Student: One lysine stands out at this site on small ribosomal subunit protein bS16, because it meets both aromatic rings and an acidic side chain of a 64-residue minibinder.

The target is: MSVKIRLKRIGKKHKPIYHIVVADSRSPRDGKFIEKLGTYNPHTDPPSIVLKMEDAVSWLMKGAQPTNTVRSILSKNGVLLKKHLLEGVKKGVLTDEECHKRFHGWYKKYKI

The starting binder is: PEYEYYFEMFELMVRLVKEHGFTKEEKVQFVDLLSEIDDKYNPPLTEEEIEAAAKKVLEARAAQ

Co-folded model of the target and the binder:
């Protein structure tokens, strides 16, 4: 079973927004999903990203494949960096403390 | 690294929306076009693909 993280369009013509969802790759893009990870609202300036960080990282570590557009959203929110650092911890290249320090350094610099 | 690349691609998307003053409808058109590229998964999302999606939104605007 292949799992993707993708955008699902929600709402009607006046305020369409997107849910960031985990779904089976065989499911229709706007159909059934396994879990909602957050929302992406492109209508604000800057665009609004609300995301369950730990859940998103957990799914990525399990091999879920974000679409390219979702990958950009996850990168802006720091999820891809955290996944990268946690992979380093798993391989023994980083300690947990080093991972935390690097992520918080990035977050303070690029948050929003 | 991958996380830096996609960070820059997000910034490009934001920049294009601001540059062209996309309306609410045009922002949705833009996101939907980018999602369509995702359905044809190939090499990583490129600057050219993002710019082409923005151009298609502008072309739709001009046709109205």
């Amino acid at each position: 079973m292949s799992v993707k993280i993708r955008l699902k369009r929600i709402g009607k013509k006046h305020k369409p927004i997107y849910h960031i969802v985990v779904a089976d790759s065989r499911s229709p893009r706007d159909g059934k999903f396994i879990e909602k990870l957050g929302t992406y609202n492109p209508h604000t300036d800057p665009p609004s990203i609300v995301l369950k960080m730990e859940d998103a990282v957990s799914w990525l570590m399990k091999g879920a494949q974000p679409t390219n557009t979702v990958r950009s959203i996850l990168s802006k929110n720091g999820v891809l960096l955290k996944k990268h650092l946690l992979e380093g911890v798993k391989k023994g290249v980083l300690t947990d403390e080093e991972c935390h320090k690097r992520f918080h350094g990035w977050y303070k610099k690029y948050k929003i | 690294p991958e996380y830096e690349y996609y960070f820059e691609m997000f910034e490009l998307m934001v920049r294009l929306v601001k540059e062209h003053g996309f309306t609410k409808e045009e922002k949705v058109q833009f996101v939907d076009l980018l999602s369509e590229i995702d359905d044809k998964y190939n090499p990583p999302l490129t600057e050219e693909e993002i710019e082409a999606a923005a151009k298609k939104v502008l072309e739709a605007r001009a046709a109205q």

Tutor: That is target K76, beside binder F7, F10 and E11 in helix 1. Binder helix 2 lies against target R9 and Y18. All structures and binding outcomes here come from a prediction model, not from measurement. Each step mutates the working design, meaning the best binder so far.

Student: What happens with F7N and F10M in helix 1, plus D32E and L34V in helix 2?

Tutor: The variant is predicted to bind far worse, and cannot be placed reliably. F7 lay against target K76, W106 and Y110, and F10 against Y40, I49 and I73. Losing both rings plausibly costs nonpolar packing, though no mutation is isolated.

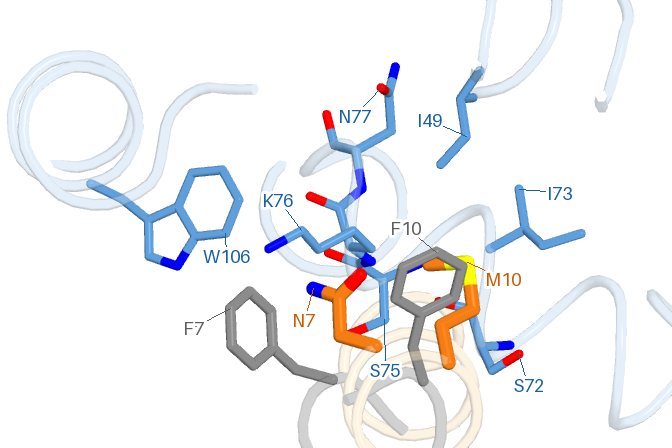
F10M and F7N, overlaid on the earlier pose near target I49, K76 and W106, with old side chains gray, new ones orange and target residues blue. These views use one predicted model apiece and draw its polar contacts as dashes; the text follows the consensus of the predictions, so the two can differ.

Student: What about E2L in helix 1, with D32K and L34F?

Tutor: It scores far below the working design, with no dependable placement. E2 paired with target R71, and D32 with target R9. Leucine cannot form a salt bridge and lysine reverses the charge, so either may contribute.

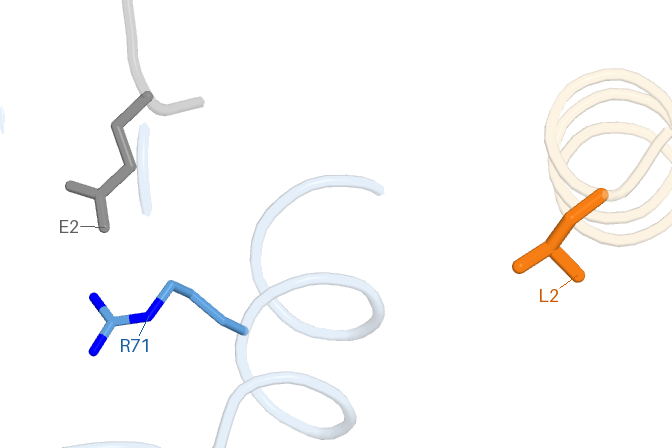
E2L, overlaid on the earlier pose beside target R71.

Student: And F10V alone?

Tutor: The modelled interaction gets far weaker, and the binder's position becomes uncertain. F10 reached into a pocket formed by target Y40, I49, S72, I73 and K76. Valine is also nonpolar, but probably too short to fill it.

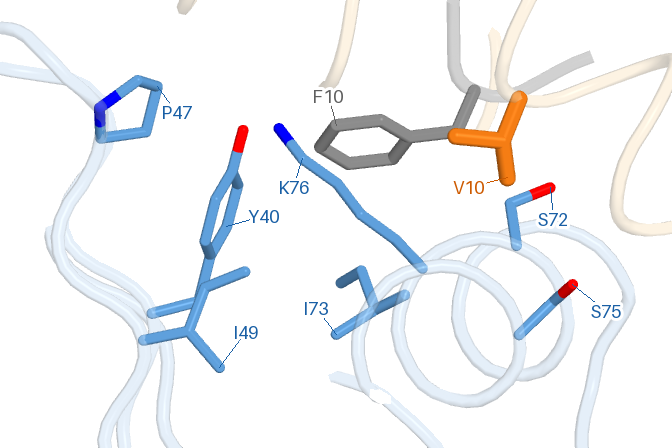
F10V among target Y40, I49, I73 and K76.

Student: How do Y3I in helix 1 and V28L and D32I in helix 2 fare?

Tutor: Predicted binding is much worse, and no convincing complex emerges. Y3 rested on target L80, L81 and H84, and V28 on target P16. Isoleucine cannot reproduce D32's bonds to target R9 and Y18, but the blame may be shared.

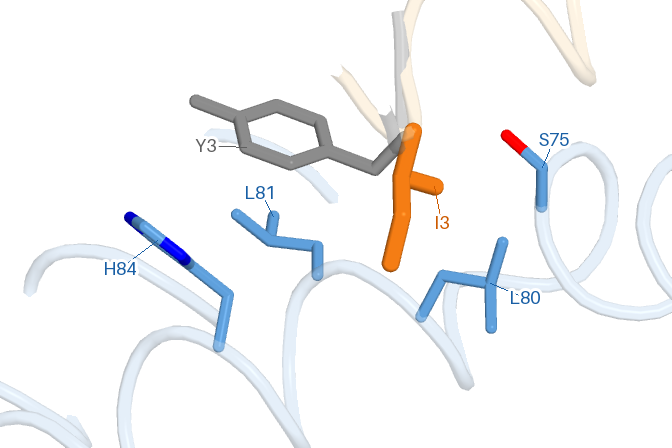
Y3I, overlaid on the earlier pose near target L80, L81 and H84.

Student: Next come E2I and M13L in helix 1, with V31G in helix 2.

Tutor: This also scores far below the working design, without a trustworthy arrangement. Glycine removes the side chain that covered target Y18, and isoleucine removes the charge facing target R71. M13 only grazed target S72.

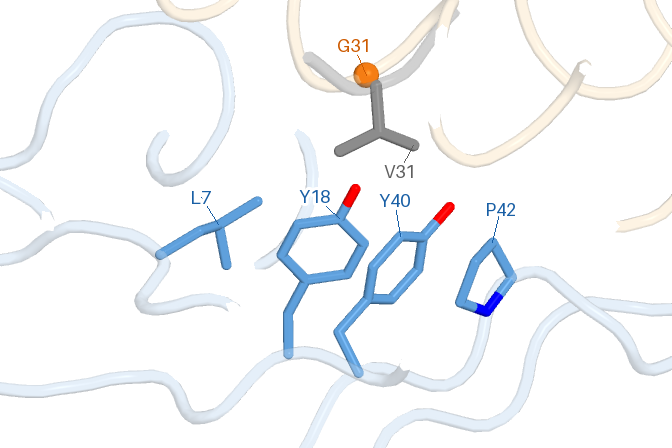
V31G, overlaid on the earlier pose near target Y18, Y40 and P42.

Student: What does E51R do in helix 3?

Tutor: It is predicted to bind better, and joins the working design. Neither side chain keeps a steady hold on the target, so contacts do not explain the gain.

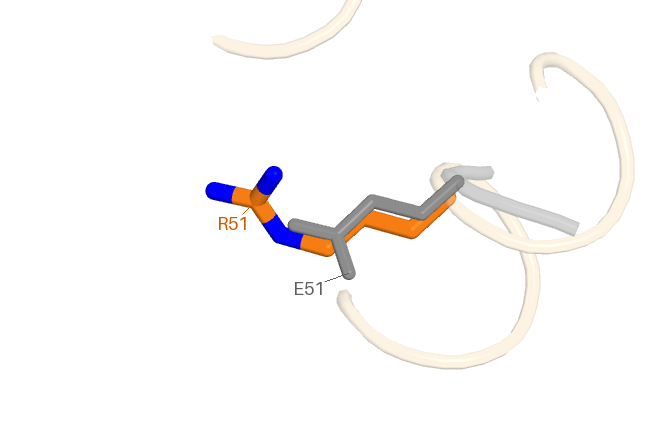
E51R, with no target residue close enough to draw.

Student: Then F10Y and E11Y in helix 1, with K24S and L34Q in helix 2?

Tutor: The modelled interaction gets weaker. Y10 loses the phenylalanine's contacts with target Y40, P47 and I73, perhaps because its hydroxyl suits the pocket poorly. Y11 still touches target K76, but the salt bridge is gone. S24 removes a like charge near target K15, yet the combination is dropped.

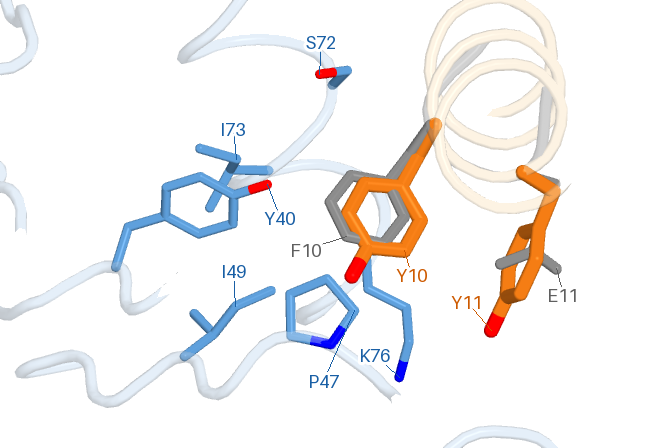
F10Y and E11Y near target Y40, I49 and K76.

Student: What about V31W by itself?

Tutor: It scores far below the working design. Tryptophan keeps valine's contacts with target Y18 and P42 and adds Y40 and T69. Touching more is not necessarily fitting better: the large ring may disturb how helix 2 sits.

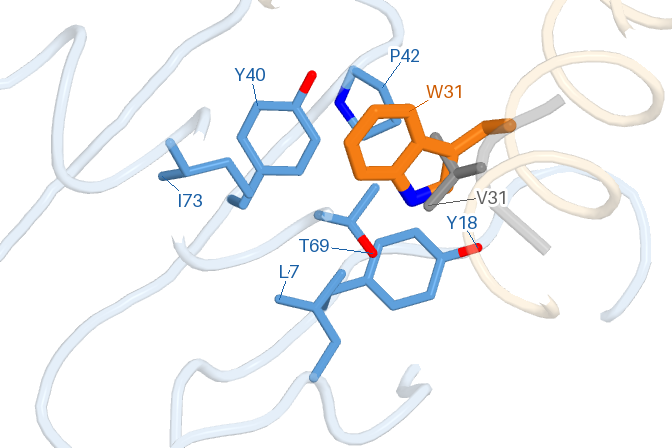
V31W among target Y18, Y40, P42 and T69.

Student: And E2K and M13T, with D38S and D39N in the loop after helix 2?

Tutor: Binding is predicted to be far worse, and the placement is unreliable. D38 hydrogen-bonded to target T67, T69 and the backbone of N68 and T69, a network serine may not reach. E2K also puts a positive charge where target R71 had a negative partner. Either could matter.

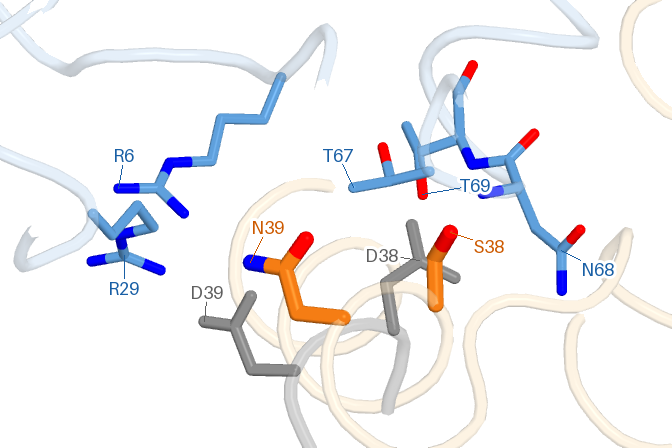
D38S and D39N, overlaid on the earlier pose near target R29, T67, N68 and T69.

Student: What comes of Y3W, with E25D and S35D in helix 2?

Tutor: The modelled interaction gets stronger, and all three mutations are carried forward. W3 retains target L80, L81 and H84, and its larger ring also reaches W106. Where S35 made only glancing contact, D35 rests on target L7 and hydrogen-bonds to T67 and, through backbone, T69. Position 25 still just brushes target H14. W3 and D35 are plausible contributors, but their effects cannot be separated.

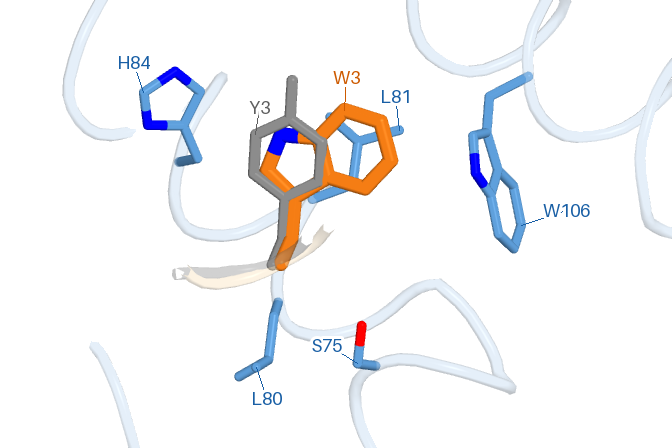
Y3W beside target L80, L81, H84 and W106.

Student: How about F7E, F10Y and D25E, with P44V in the loop?

Tutor: That scores far below the working design. E7 keeps the backbone hydrogen bond with target S75 but loses the ring's packing against K76, W106 and Y110. Y10 again loses target Y40 and P47. Both suggest that this surface prefers nonpolar rings.

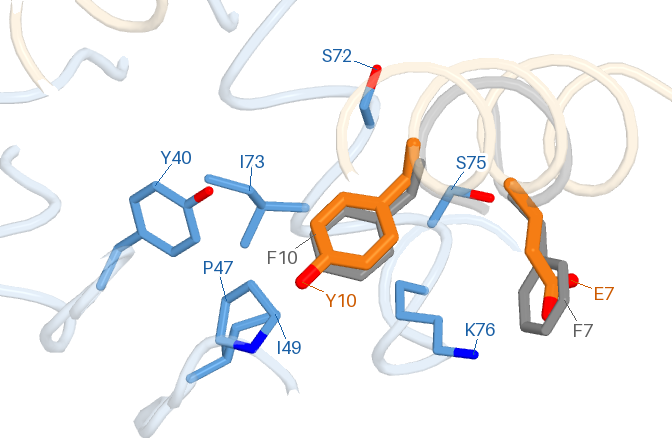
F10Y and F7E near target Y40, P47, S75 and K76.

Student: And M13R alone?

Tutor: It is predicted to bind worse. Methionine hardly met target S72, whereas arginine hydrogen-bonds to target T69. Meanwhile, binder L34 loses its backbone bond to T69, so the new bond may simply displace an existing one, at the cost of bringing a charge into the interface.

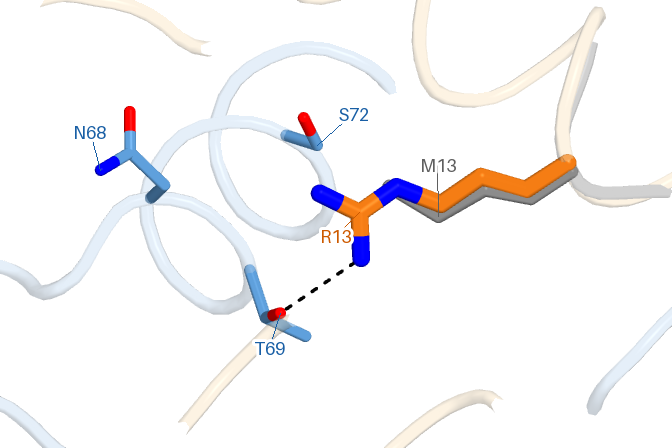
M13R near target N68, T69 and S72.

Student: What about K24S, K27R and V28G in helix 2, with P43G in the loop?

Tutor: This scores above the working design and replaces it. K27 only skimmed target P42 and H43, but R27 lies against H43, hydrogen-bonds to the backbone of P42 and T44, and pairs with D45, which binder K18 releases. Arginine's broad charged tip suits such a loop. G28 exchanges packing on target P16 for a backbone bond with Y18, and binder D25 now bonds with target H14, perhaps because helix 2 can approach more closely. S24 touches target K15, while G43 loses a backbone bond with target N68. The credit belongs to the set.

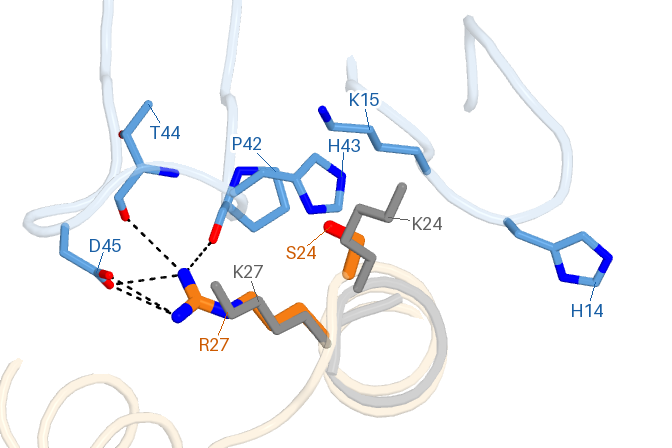
K27R and K24S near target K15, P42, H43, T44 and D45.

Student: Next are F7V and F10D, with I37Y in the loop.

Tutor: The modelled interaction gets far weaker, leaving no credible placement. Both rings near target K76 disappear, and aspartate would put a charge in the largely nonpolar pocket by target I49 and I73. I37 had only marginal contact with target N68.

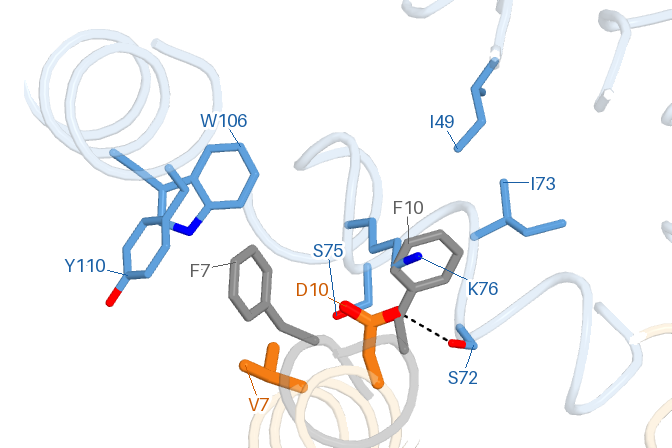
F10D and F7V near target I49, I73, K76, W106 and Y110.

Student: What do G28F, V31Y and D32E do together?

Tutor: They are predicted to make binding worse. F28 lies on target R9, P16 and Y18, and Y31 adds a hydrogen bond to target Y40. However, E32 pairs with target R29 instead of R9, and binder D25 loses its hold on target H14. The added bulk may push this end of the helix away.

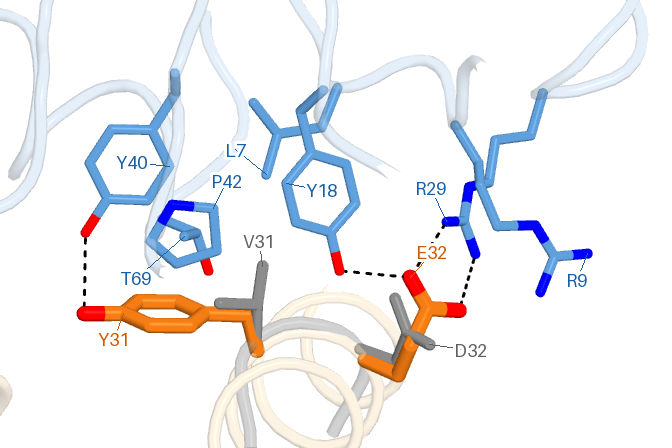
V31Y and D32E near target R9, Y18, R29 and Y40.

Student: And V31I?

Tutor: It scores about the same, so valine stays. Isoleucine keeps target Y18 and P42 and adds Y40, while binder L34 loses its backbone bond with target T69. A little extra bulk seems tolerable here, unlike a tryptophan.

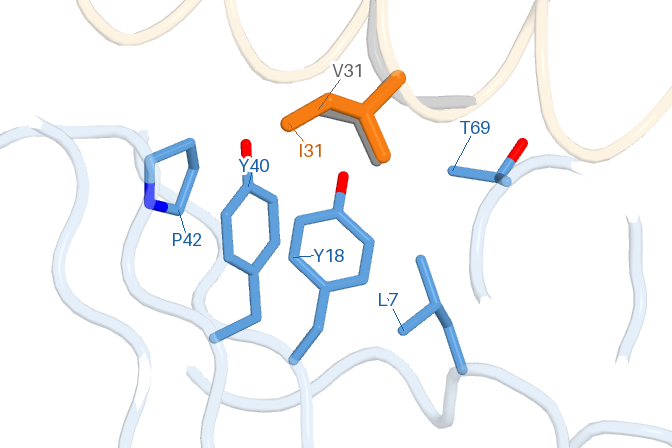
V31I among target Y18, Y40 and P42.

Student: What about K18R in helix 1?

Tutor: Predicted binding is essentially unchanged, and the mutation is not kept. K18 had no steady partner in the working design. R18 forms a salt bridge with target D45, but binder R27 loses its own, which looks like an even trade.

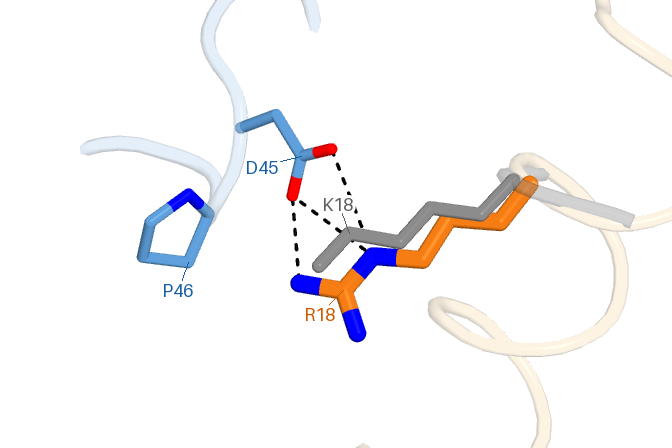
K18R beside target D45 and P46.

Student: And I37S?

Tutor: The modelled interaction stays about as strong, so isoleucine remains. Serine turns a faint contact with target N68 into a hydrogen bond, which may offer little over bonding to water.

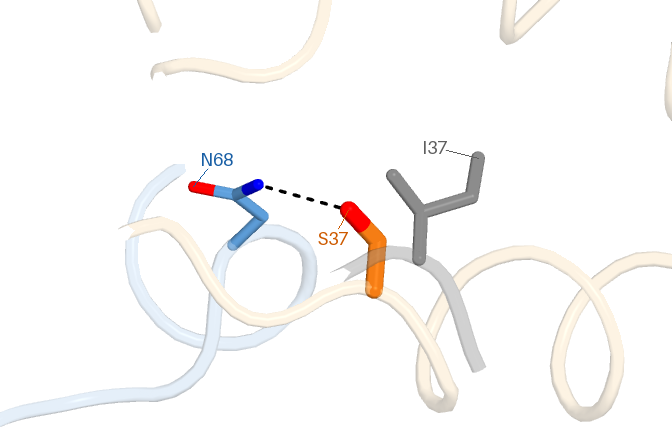
I37S beside target N68.

Student: Which design comes out best overall?

Tutor: The one carrying Y3W, K24S, E25D, K27R, V28G, S35D, P43G and E51R. It is predicted to bind far better than the start, with a confidently modelled interface.

Its sequence is: PEWEYYFEMFELMVRLVKEHGFTSDERGQFVDLLDEIDDKYNGPLTEEEIRAAAKKVLEARAAQ

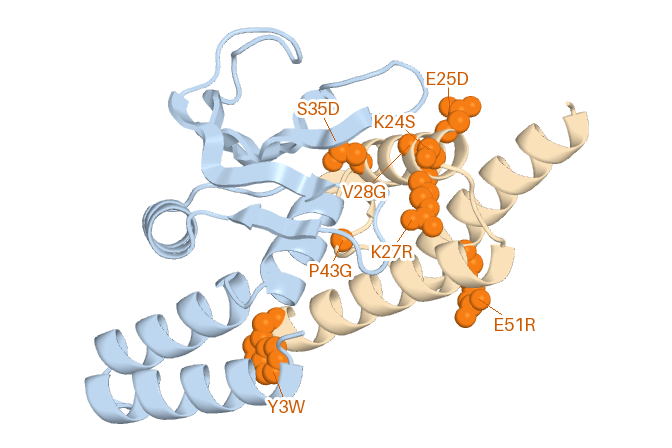
The whole final complex, with the target pale blue, the binder pale orange and side chains that differ from the start as orange spheres.

Student: So what does this target want from a binder?

Tutor: The predictions favor an aromatic face on helix 1: W3 against target L80, L81, H84 and W106, F7 against K76, W106 and Y110, and F10 in the pocket lined by Y40, I49 and I73. Of these, only F10 is tested alone. Beside that face, acidic binder E2 and E11 meet target R71 and K76.

On helix 2, they favor R27 at the target loop from P42 to D45, D32 facing target R9 and Y18, and D35 by target T67 and T69, though these rest on combined mutations. Position 31 suits a modest branched side chain, valine or isoleucine, and position 28 is small in the best design.

They disfavor shrinking the phenylalanines or making them polar, removing the acids that face target arginines, placing large rings at 31, and putting arginine at 13. An added contact seems to bring little when it takes a partner the binder already holds.